Interviewer: The target is the CRISPR-associated endonuclease Cas2 from an unclassified Campylobacter: MSARDFIICYDIADKKRLAKVARYLEKIALRVQCSVFLWINPSGFEFEVIVGALRNLIDEYSDDLRIYRVKDAGVRMGAGLDLREPLVL

The starting binder is a nanobody of 123 residues: QVQLQESGGGLVQAGSSLRLACAATGSSSPISVMGWYRQAPGKQRGMVAIIGTGGSTKYADSVKGRFTISRDNAKNTVYLQMNSLKPEDTATYYCHALEIDSSGEEVDTTQYWGQGTQVTVSS

Predicted starting complex, target first:
Amino acid sequence: MSARDFIICYDIADKKRLAKVARYLEKIALRVQCSVFLWINPSGFEFEVIVGALRNLIDEYSDDLRIYRVKDAGVRMGAGLDLREPLVL
Amino acid sequence: QVQLQESGGGLVQAGSSLRLACAATGSSSPISVMGWYRQAPGKQRGMVAIIGTGGSTKYADSVKGRFTISRDNAKNTVYLQMNSLKPEDTATYYCHALEIDSSGEEVDTTQYWGQGTQVTVSS
């Protein structure tokens, strides 16, 4: 089974929630740029735990958080978790 | 097209240090993420250390405190200082570069890999 790396992108409406999401993601992933993180090869268990934590940190009605899978070299992509579209929370 | 060239591998005794370097050519701007992966025979390739253009870093637990990643954005070059080497660090070390374009409605990614440099740590 190939490694599964992910890009996490977000647009959080509230400054306080934004700071909490960023601080949380800094513990588990690499910041690439403002509101963009690279998440290296989480296990299936880690994925579920972290996605659950992110759901609790955001407001589903005003915030937008997306998780994209990094594709192998030369493949364009799109997204989804098998993944024609990003996982939108 | 980005090309990656690793250098600095070799055979050393346990407790020694090595410094790997990887130069990226074919890009006019700093690459979003650069880093090092390693693969020992019979094992899957795994992340060792990665670094973003702004200097943010991430390390595998097995190398924290012993390895240090750094980069020179002007040269598009990433370095891995490996201290207190152990036989378990024996592997082929691959340079990795990941371009991330999040400027559009979708995120585009492109990955590049070096050919690898061997690190062998004898006891």

Where do they meet?

Designer: Mainly on the target's strands. Numbering runs sequentially along each chain, with no antibody scheme. The binder's Val33 in CDR1, framework Met47 and Ile50 in CDR2 cover a hydrophobic patch formed by target Leu30, Val32, Leu38 and Ile40. The binder's CDR3 loop shares that patch, extends over target Ile7, Tyr68 and Val70, and hydrogen-bonds to target Gln33 and the Lys71 backbone. Every structure and binding effect here is computed, not measured.

Interviewer: Evaluate the effect of I100L+D108E on the binder's affinity.

Designer: Predicted affinity falls sharply, so the starting design remains the running best. In CDR3, Ile100 rests against target Ile7 and Val32, while binder Asp108 has no lasting contact. The mutant cannot be placed reliably. Leucine branches farther from the backbone than isoleucine and may fit that surface poorly, but the two replacements cannot be separated.

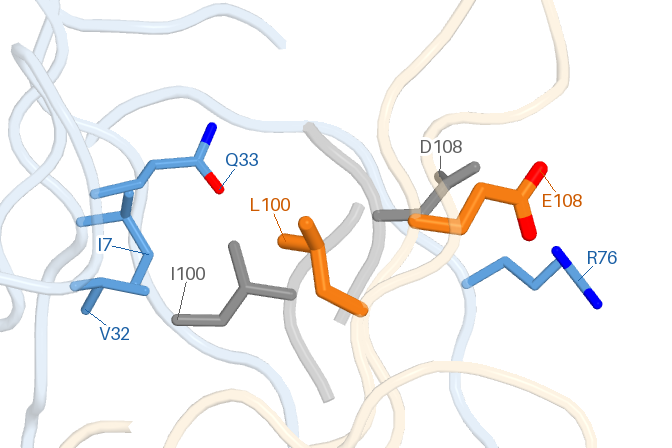
I100L+D108E overlaid on the earlier pose, with old side chains gray, new ones orange, and target Ile7, Val32, Gln33 and Arg76 blue. Throughout, dashed lines are the polar contacts of just the one model drawn; the text counts only contacts that most of the models share.

Interviewer: Is the S102T+E106Y mutant a stronger binder than the running best?

Designer: Yes, it is predicted to be stronger, and both CDR3 replacements carry forward. Threonine retains serine's hydroxyl and its hydrogen bond to target Gln33. Binder Glu106 only grazes target Tyr68 and Pro86, whereas tyrosine settles against both. Laying a ring against those rings plausibly helps, though neither replacement is tested alone.

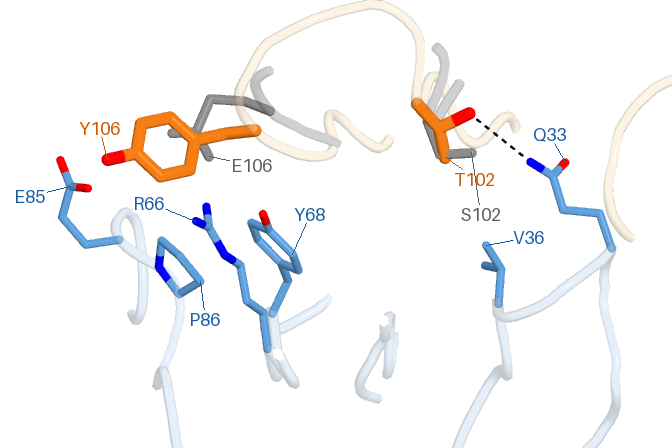
S102T+E106Y with target Gln33, Val36, Tyr68 and Pro86.

Interviewer: If G52A is made, does binding suffer?

Designer: Yes, modelled binding suffers badly, and the mutant is dropped. Gly52 in CDR2 lies just within reach of target Leu30, and with alanine there is no dependable binding arrangement. In this sequence, the added methyl may crowd its surroundings or restrict the loop's backbone.

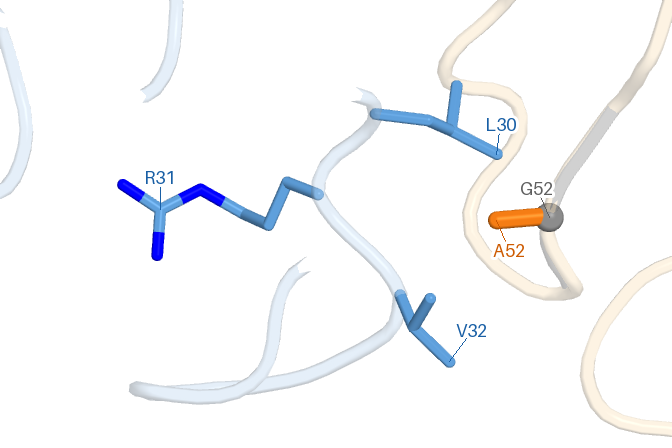
G52A overlaid on the earlier pose, beside target Leu30, Arg31 and Val32.

Interviewer: How does L98P+Y106D stack up against the running best?

Designer: Far behind it in the predictions, so neither is kept. In CDR3, Leu98 lies against target Leu38 and Val70, and the binder's Tyr106 against target Tyr68 and Pro86. The mutant's placement is uncertain. Proline could distort the loop's base, and aspartate trades a broad ring for a small charged group. Either might be responsible.

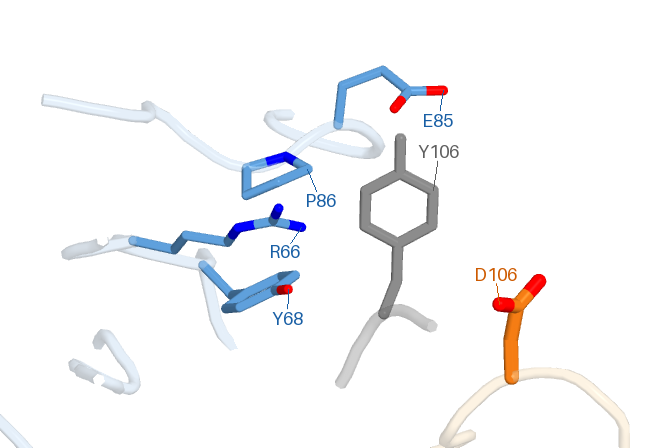
Y106D overlaid on the earlier pose, near target Arg66, Tyr68, Glu85 and Pro86.

Interviewer: With K58I+Q111P, does the binder become less sticky toward the target?

Designer: No, it is predicted to be about equally sticky, and the running best stays. In CDR2, isoleucine sits more closely on target Ala29 and Leu30 than lysine does. In CDR3, proline gives up glutamine's contact with target Val70 and its hydrogen bond to the Lys71 backbone. Binder Val33 and Gln44 also lose their packing against target Val32 and Met1, respectively. Gains and losses may cancel.

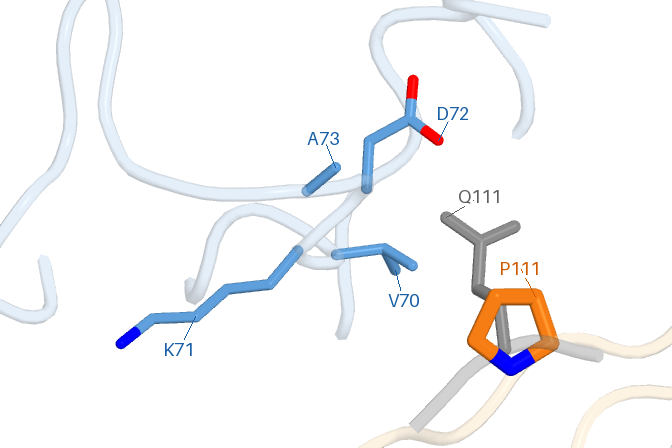
Q111P with target Val70, Lys71, Asp72 and Ala73.

Interviewer: What does I51L do to affinity?

Designer: Computed affinity drops steeply, so isoleucine stays. This CDR2 residue only brushes target Leu30, and the mutant has no trustworthy placement. Direct contacts do not explain the loss; isoleucine may instead support the loop's shape.

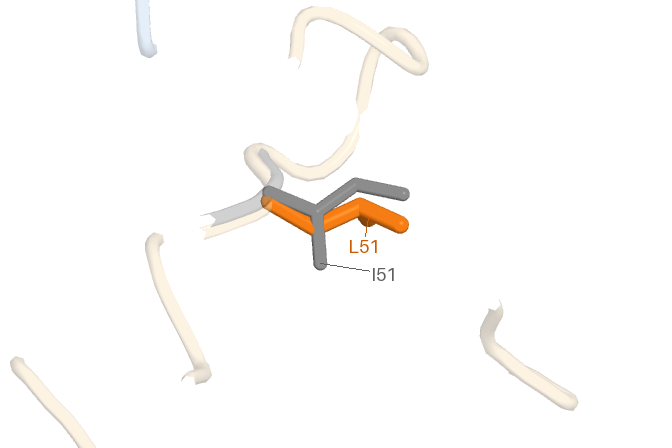
I51L, with no target residue near enough to be drawn.

Interviewer: Does T109E make a stronger binder than the running best?

Designer: No, it is predicted to be weaker and is set aside. Thr109 in CDR3 leans on target Val70. With glutamate, the binder docks differently and the new side chain merely skims target Tyr24. A longer, negatively charged group probably suits the nonpolar valine poorly.

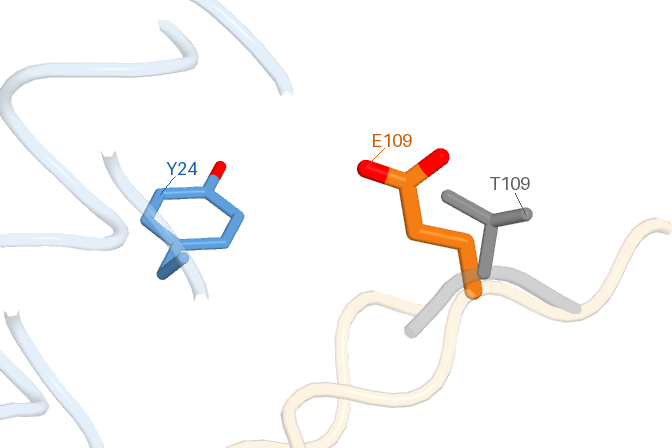
T109E near target Tyr24, with the old binder overlaid on the new pose.

Interviewer: Would binding suffer with E99D?

Designer: No, predicted binding actually improves, and this becomes the running best. Neither glutamate nor aspartate at this CDR3 position holds a steady contact with the target, so contacts do not explain the gain. The shorter side chain keeps the charge and might favor a useful loop shape.

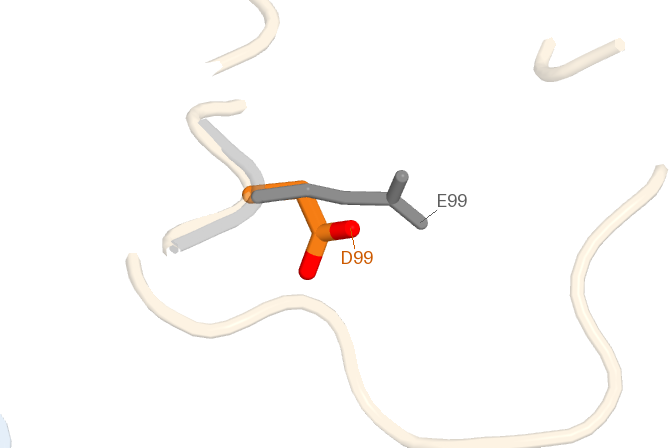
E99D, with no target residue close enough to appear.

Interviewer: Where does V33T+T53Q stand against the running best?

Designer: Far behind on modelled binding, so both are discarded. Val33 in CDR1 nestles among target Leu30, Val32 and Leu38, while Thr53 in CDR2 hardly reaches target Val32. No reliable complex emerges for the mutant. Threonine resembles valine in shape but would bring a hydroxyl into an oily patch, a plausible cost, although the longer glutamine may contribute.

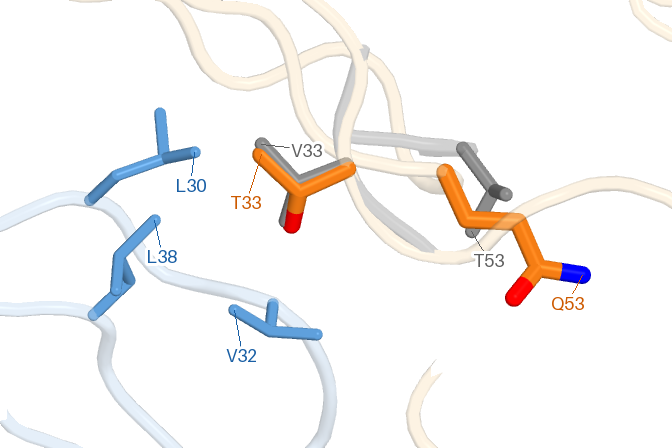
V33T+T53Q overlaid on the earlier pose, with target Leu30, Val32 and Leu38.

Interviewer: Does G52K+E105D leave the binder less sticky?

Designer: Yes, much less sticky by prediction, and neither is retained. Binder Gly52 lightly touches target Leu30, and Glu105 in CDR3 skirts target Arg66 and Tyr68. The mutant's contacts cannot be trusted. A long, charged lysine may be hard to accommodate beside the hydrophobic patch, but its effect is not isolated.

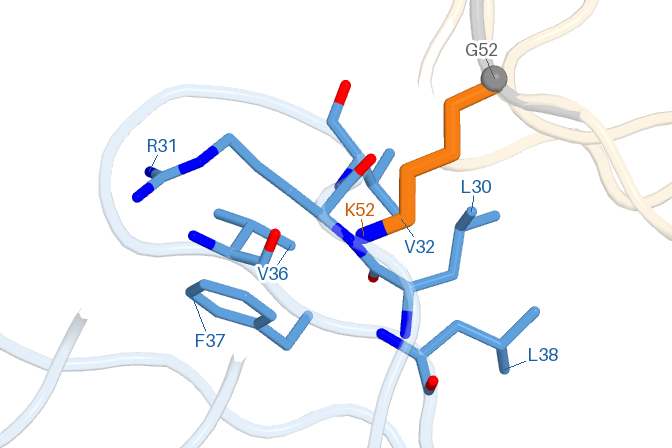
G52K overlaid on the earlier pose, near target Leu30, Arg31, Val32 and Leu38.

Interviewer: Evaluate the effect of L98S+E105M on affinity.

Designer: Expected affinity decreases greatly, leaving the running best unchanged. Binder Leu98 presses on target Leu38, whereas binder Glu105 is peripheral, and the mutant finds no convincing position. Small, polar serine would leave the target leucine less covered. Both mutants that remove Leu98 fare badly, which suggests it matters, though each carries a second replacement.

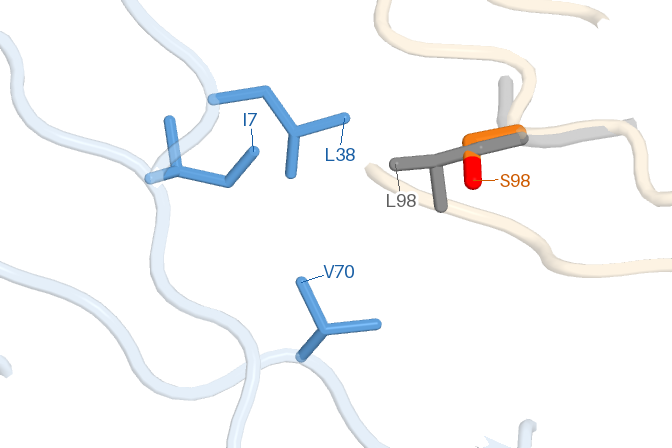
L98S overlaid on the earlier pose, with target Ile7, Leu38 and Val70.

Interviewer: Is S32K+I50Y stronger than the running best?

Designer: No, it is modelled as far weaker and goes no further. Ser32 in CDR1 just reaches target Val32, while Ile50 in CDR2 fits against target Leu30 and Ile40. How the mutant would dock is unclear. Tyrosine may be too bulky for that spot, or the added lysine may interfere.

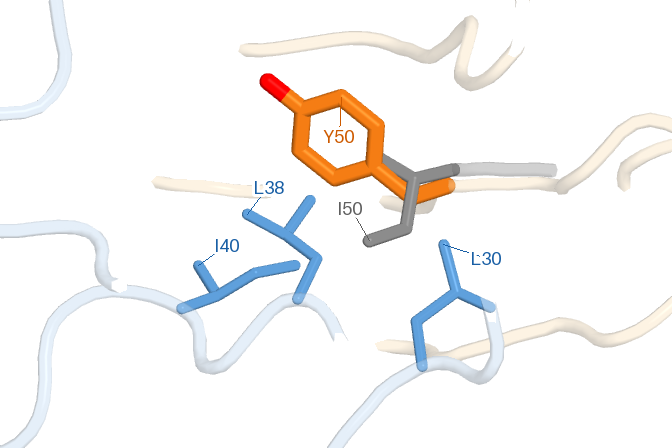
I50Y with target Leu30, Leu38 and Ile40.

Interviewer: If T102I is made, does binding suffer?

Designer: Yes, predicted binding suffers, so threonine stays. Binder Thr102 hydrogen-bonds to target Gln33, while isoleucine makes only glancing contact with target Cys9, Gln33 and Val36. Serine and threonine both form the bond, so the hydroxyl appears more useful here than extra nonpolar surface.

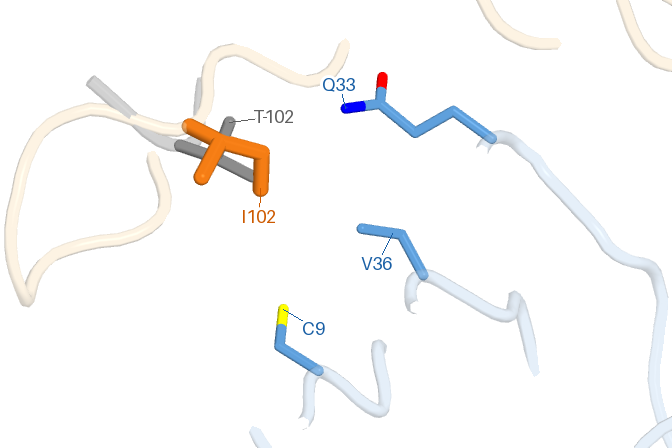
T102I with target Cys9, Gln33 and Val36.

Interviewer: How does T57P+V107I compare with the running best?

Designer: It falls behind on computed binding and is not kept. Position 57 in CDR2 grazes target Leu30 either way. In CDR3, Val107 contacts target Ile7 and Tyr68; isoleucine keeps Tyr68 but exchanges Ile7 for Cys9. Binder Ser56 also loses its hold on target Leu30. Proline may bend CDR2, or the larger isoleucine may shift CDR3.

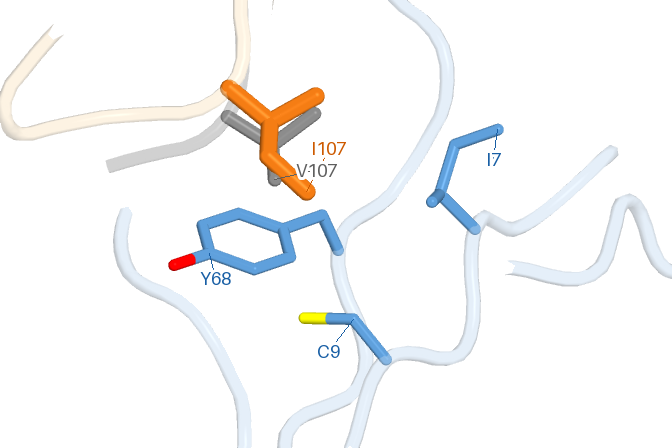
V107I with target Ile7, Cys9 and Tyr68.

Interviewer: With G52A+Q111R, does the binder become less sticky?

Designer: No, it is predicted to become stickier, and both replacements enter the running best. Binder Gln111 rests on target Val70. Arginine keeps that contact and adds salt bridges to target Asp5 and Asp72 and a hydrogen bond to the Ala3 backbone, while its own backbone bonds to that of target Lys71 and Ala73. Binder Ala52 lightly touches target Arg31 and Val32 as well as Leu30.

Elsewhere, binder Tyr37 gains a hydrogen bond to target Asp5, and binder Val107 and Thr110 settle on target Cys9 and Ala73, respectively. Binder Val33 and Ser56 lose their packing on target Leu30, as does binder Lys58 on target Ala29. A positive charge between two aspartates is an attractive explanation, but Q111R is never tested alone. G52A by itself fares badly in an earlier design, so its effect may depend on the rest of the sequence.

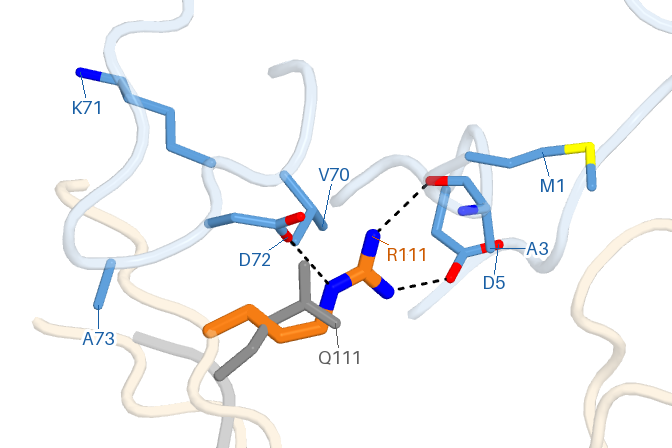
Q111R with target Ala3, Asp5, Val70, Lys71, Asp72 and Ala73.

Interviewer: What is the effect of I100V on affinity?

Designer: Predicted affinity decreases sharply, so isoleucine remains. Binder Ile100 spans target Ile7 and Val32, and the valine mutant has no secure placement. Being one carbon shorter, valine may fail to fill that space. Together with the earlier leucine mutant, this suggests that both size and branching matter.

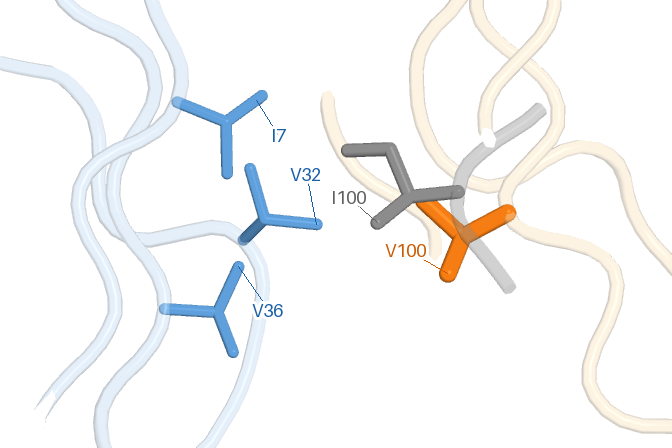
I100V overlaid on the earlier pose, with target Ile7, Val32 and Val36.

Interviewer: Is Y106H+T109V a stronger binder than the running best?

Designer: No, it is computed to be weaker, and neither is adopted. By now, binder Tyr106 only brushes target Arg66, Tyr68 and Pro86; histidine hydrogen-bonds to that arginine and lies against the tyrosine. Binder Thr109 hydrogen-bonds to the backbone of target Lys71, a bond that valine trades for nonpolar contact with target Ile7 and Val70. Binder Leu98 also loses target Val70. Those losses may outweigh the new contacts, though the replacements' effects cannot be separated.

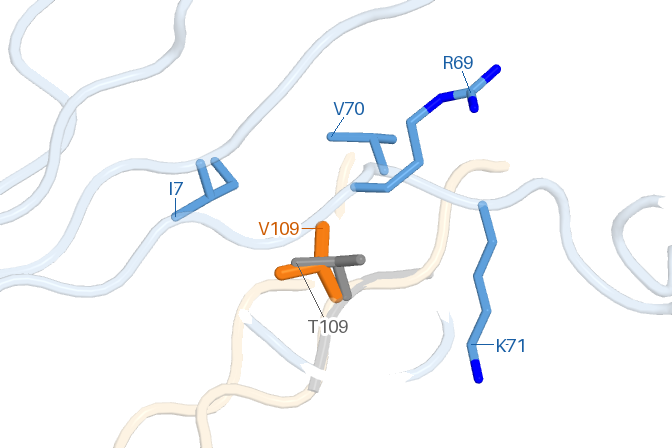
T109V with target Ile7, Arg69, Val70 and Lys71.

Interviewer: Which design is best overall?

Designer: The one carrying G52A+E99D+S102T+E106Y+Q111R. It is predicted to bind far better than the start, with moderate confidence in the modelled interface. Its sequence is: QVQLQESGGGLVQAGSSLRLACAATGSSSPISVMGWYRQAPGKQRGMVAIIATGGSTKYADSVKGRFTISRDNAKNTVYLQMNSLKPEDTATYYCHALDIDTSGEYVDTTRYWGQGTQVTVSS

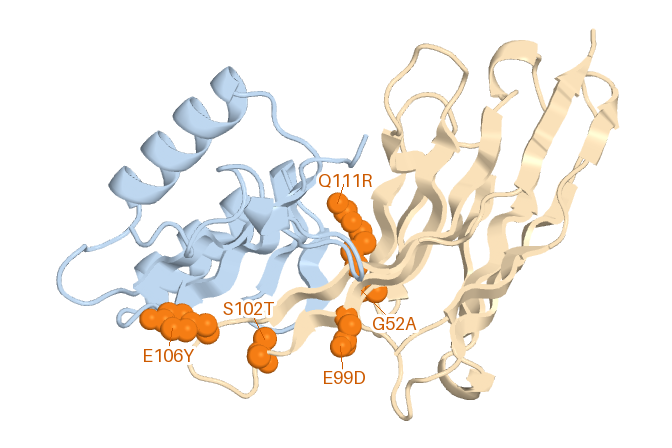
The whole final complex, with the target pale blue, the binder pale orange and side chains that differ from the start as orange spheres.

Interviewer: What does this target want from a binder?

Designer: The predictions favor closely fitted aliphatic side chains at the center: binder Val33, Ile50, Leu98 and Ile100 over target Ile7, Leu30, Val32, Leu38 and Ile40, with binder Val107 on target Cys9 and Tyr68. Around these, they favor a hydroxyl at binder position 102 for target Gln33, threonine at 109 for the target's Lys71 backbone, and arginine at 111 for target Asp5 and Asp72. That arginine is supported only alongside binder Ala52, and binder Tyr106 only alongside Thr102. The binder's Ile51 and Asp99 are preferred despite little or no target contact.

The predictions disfavor mutants that bring polarity, bulk or altered branching into the hydrophobic center, remove the hydroxyl at binder position 102, or put glutamate at 109. Even a conservative replacement in or beside that center can carry a large predicted cost.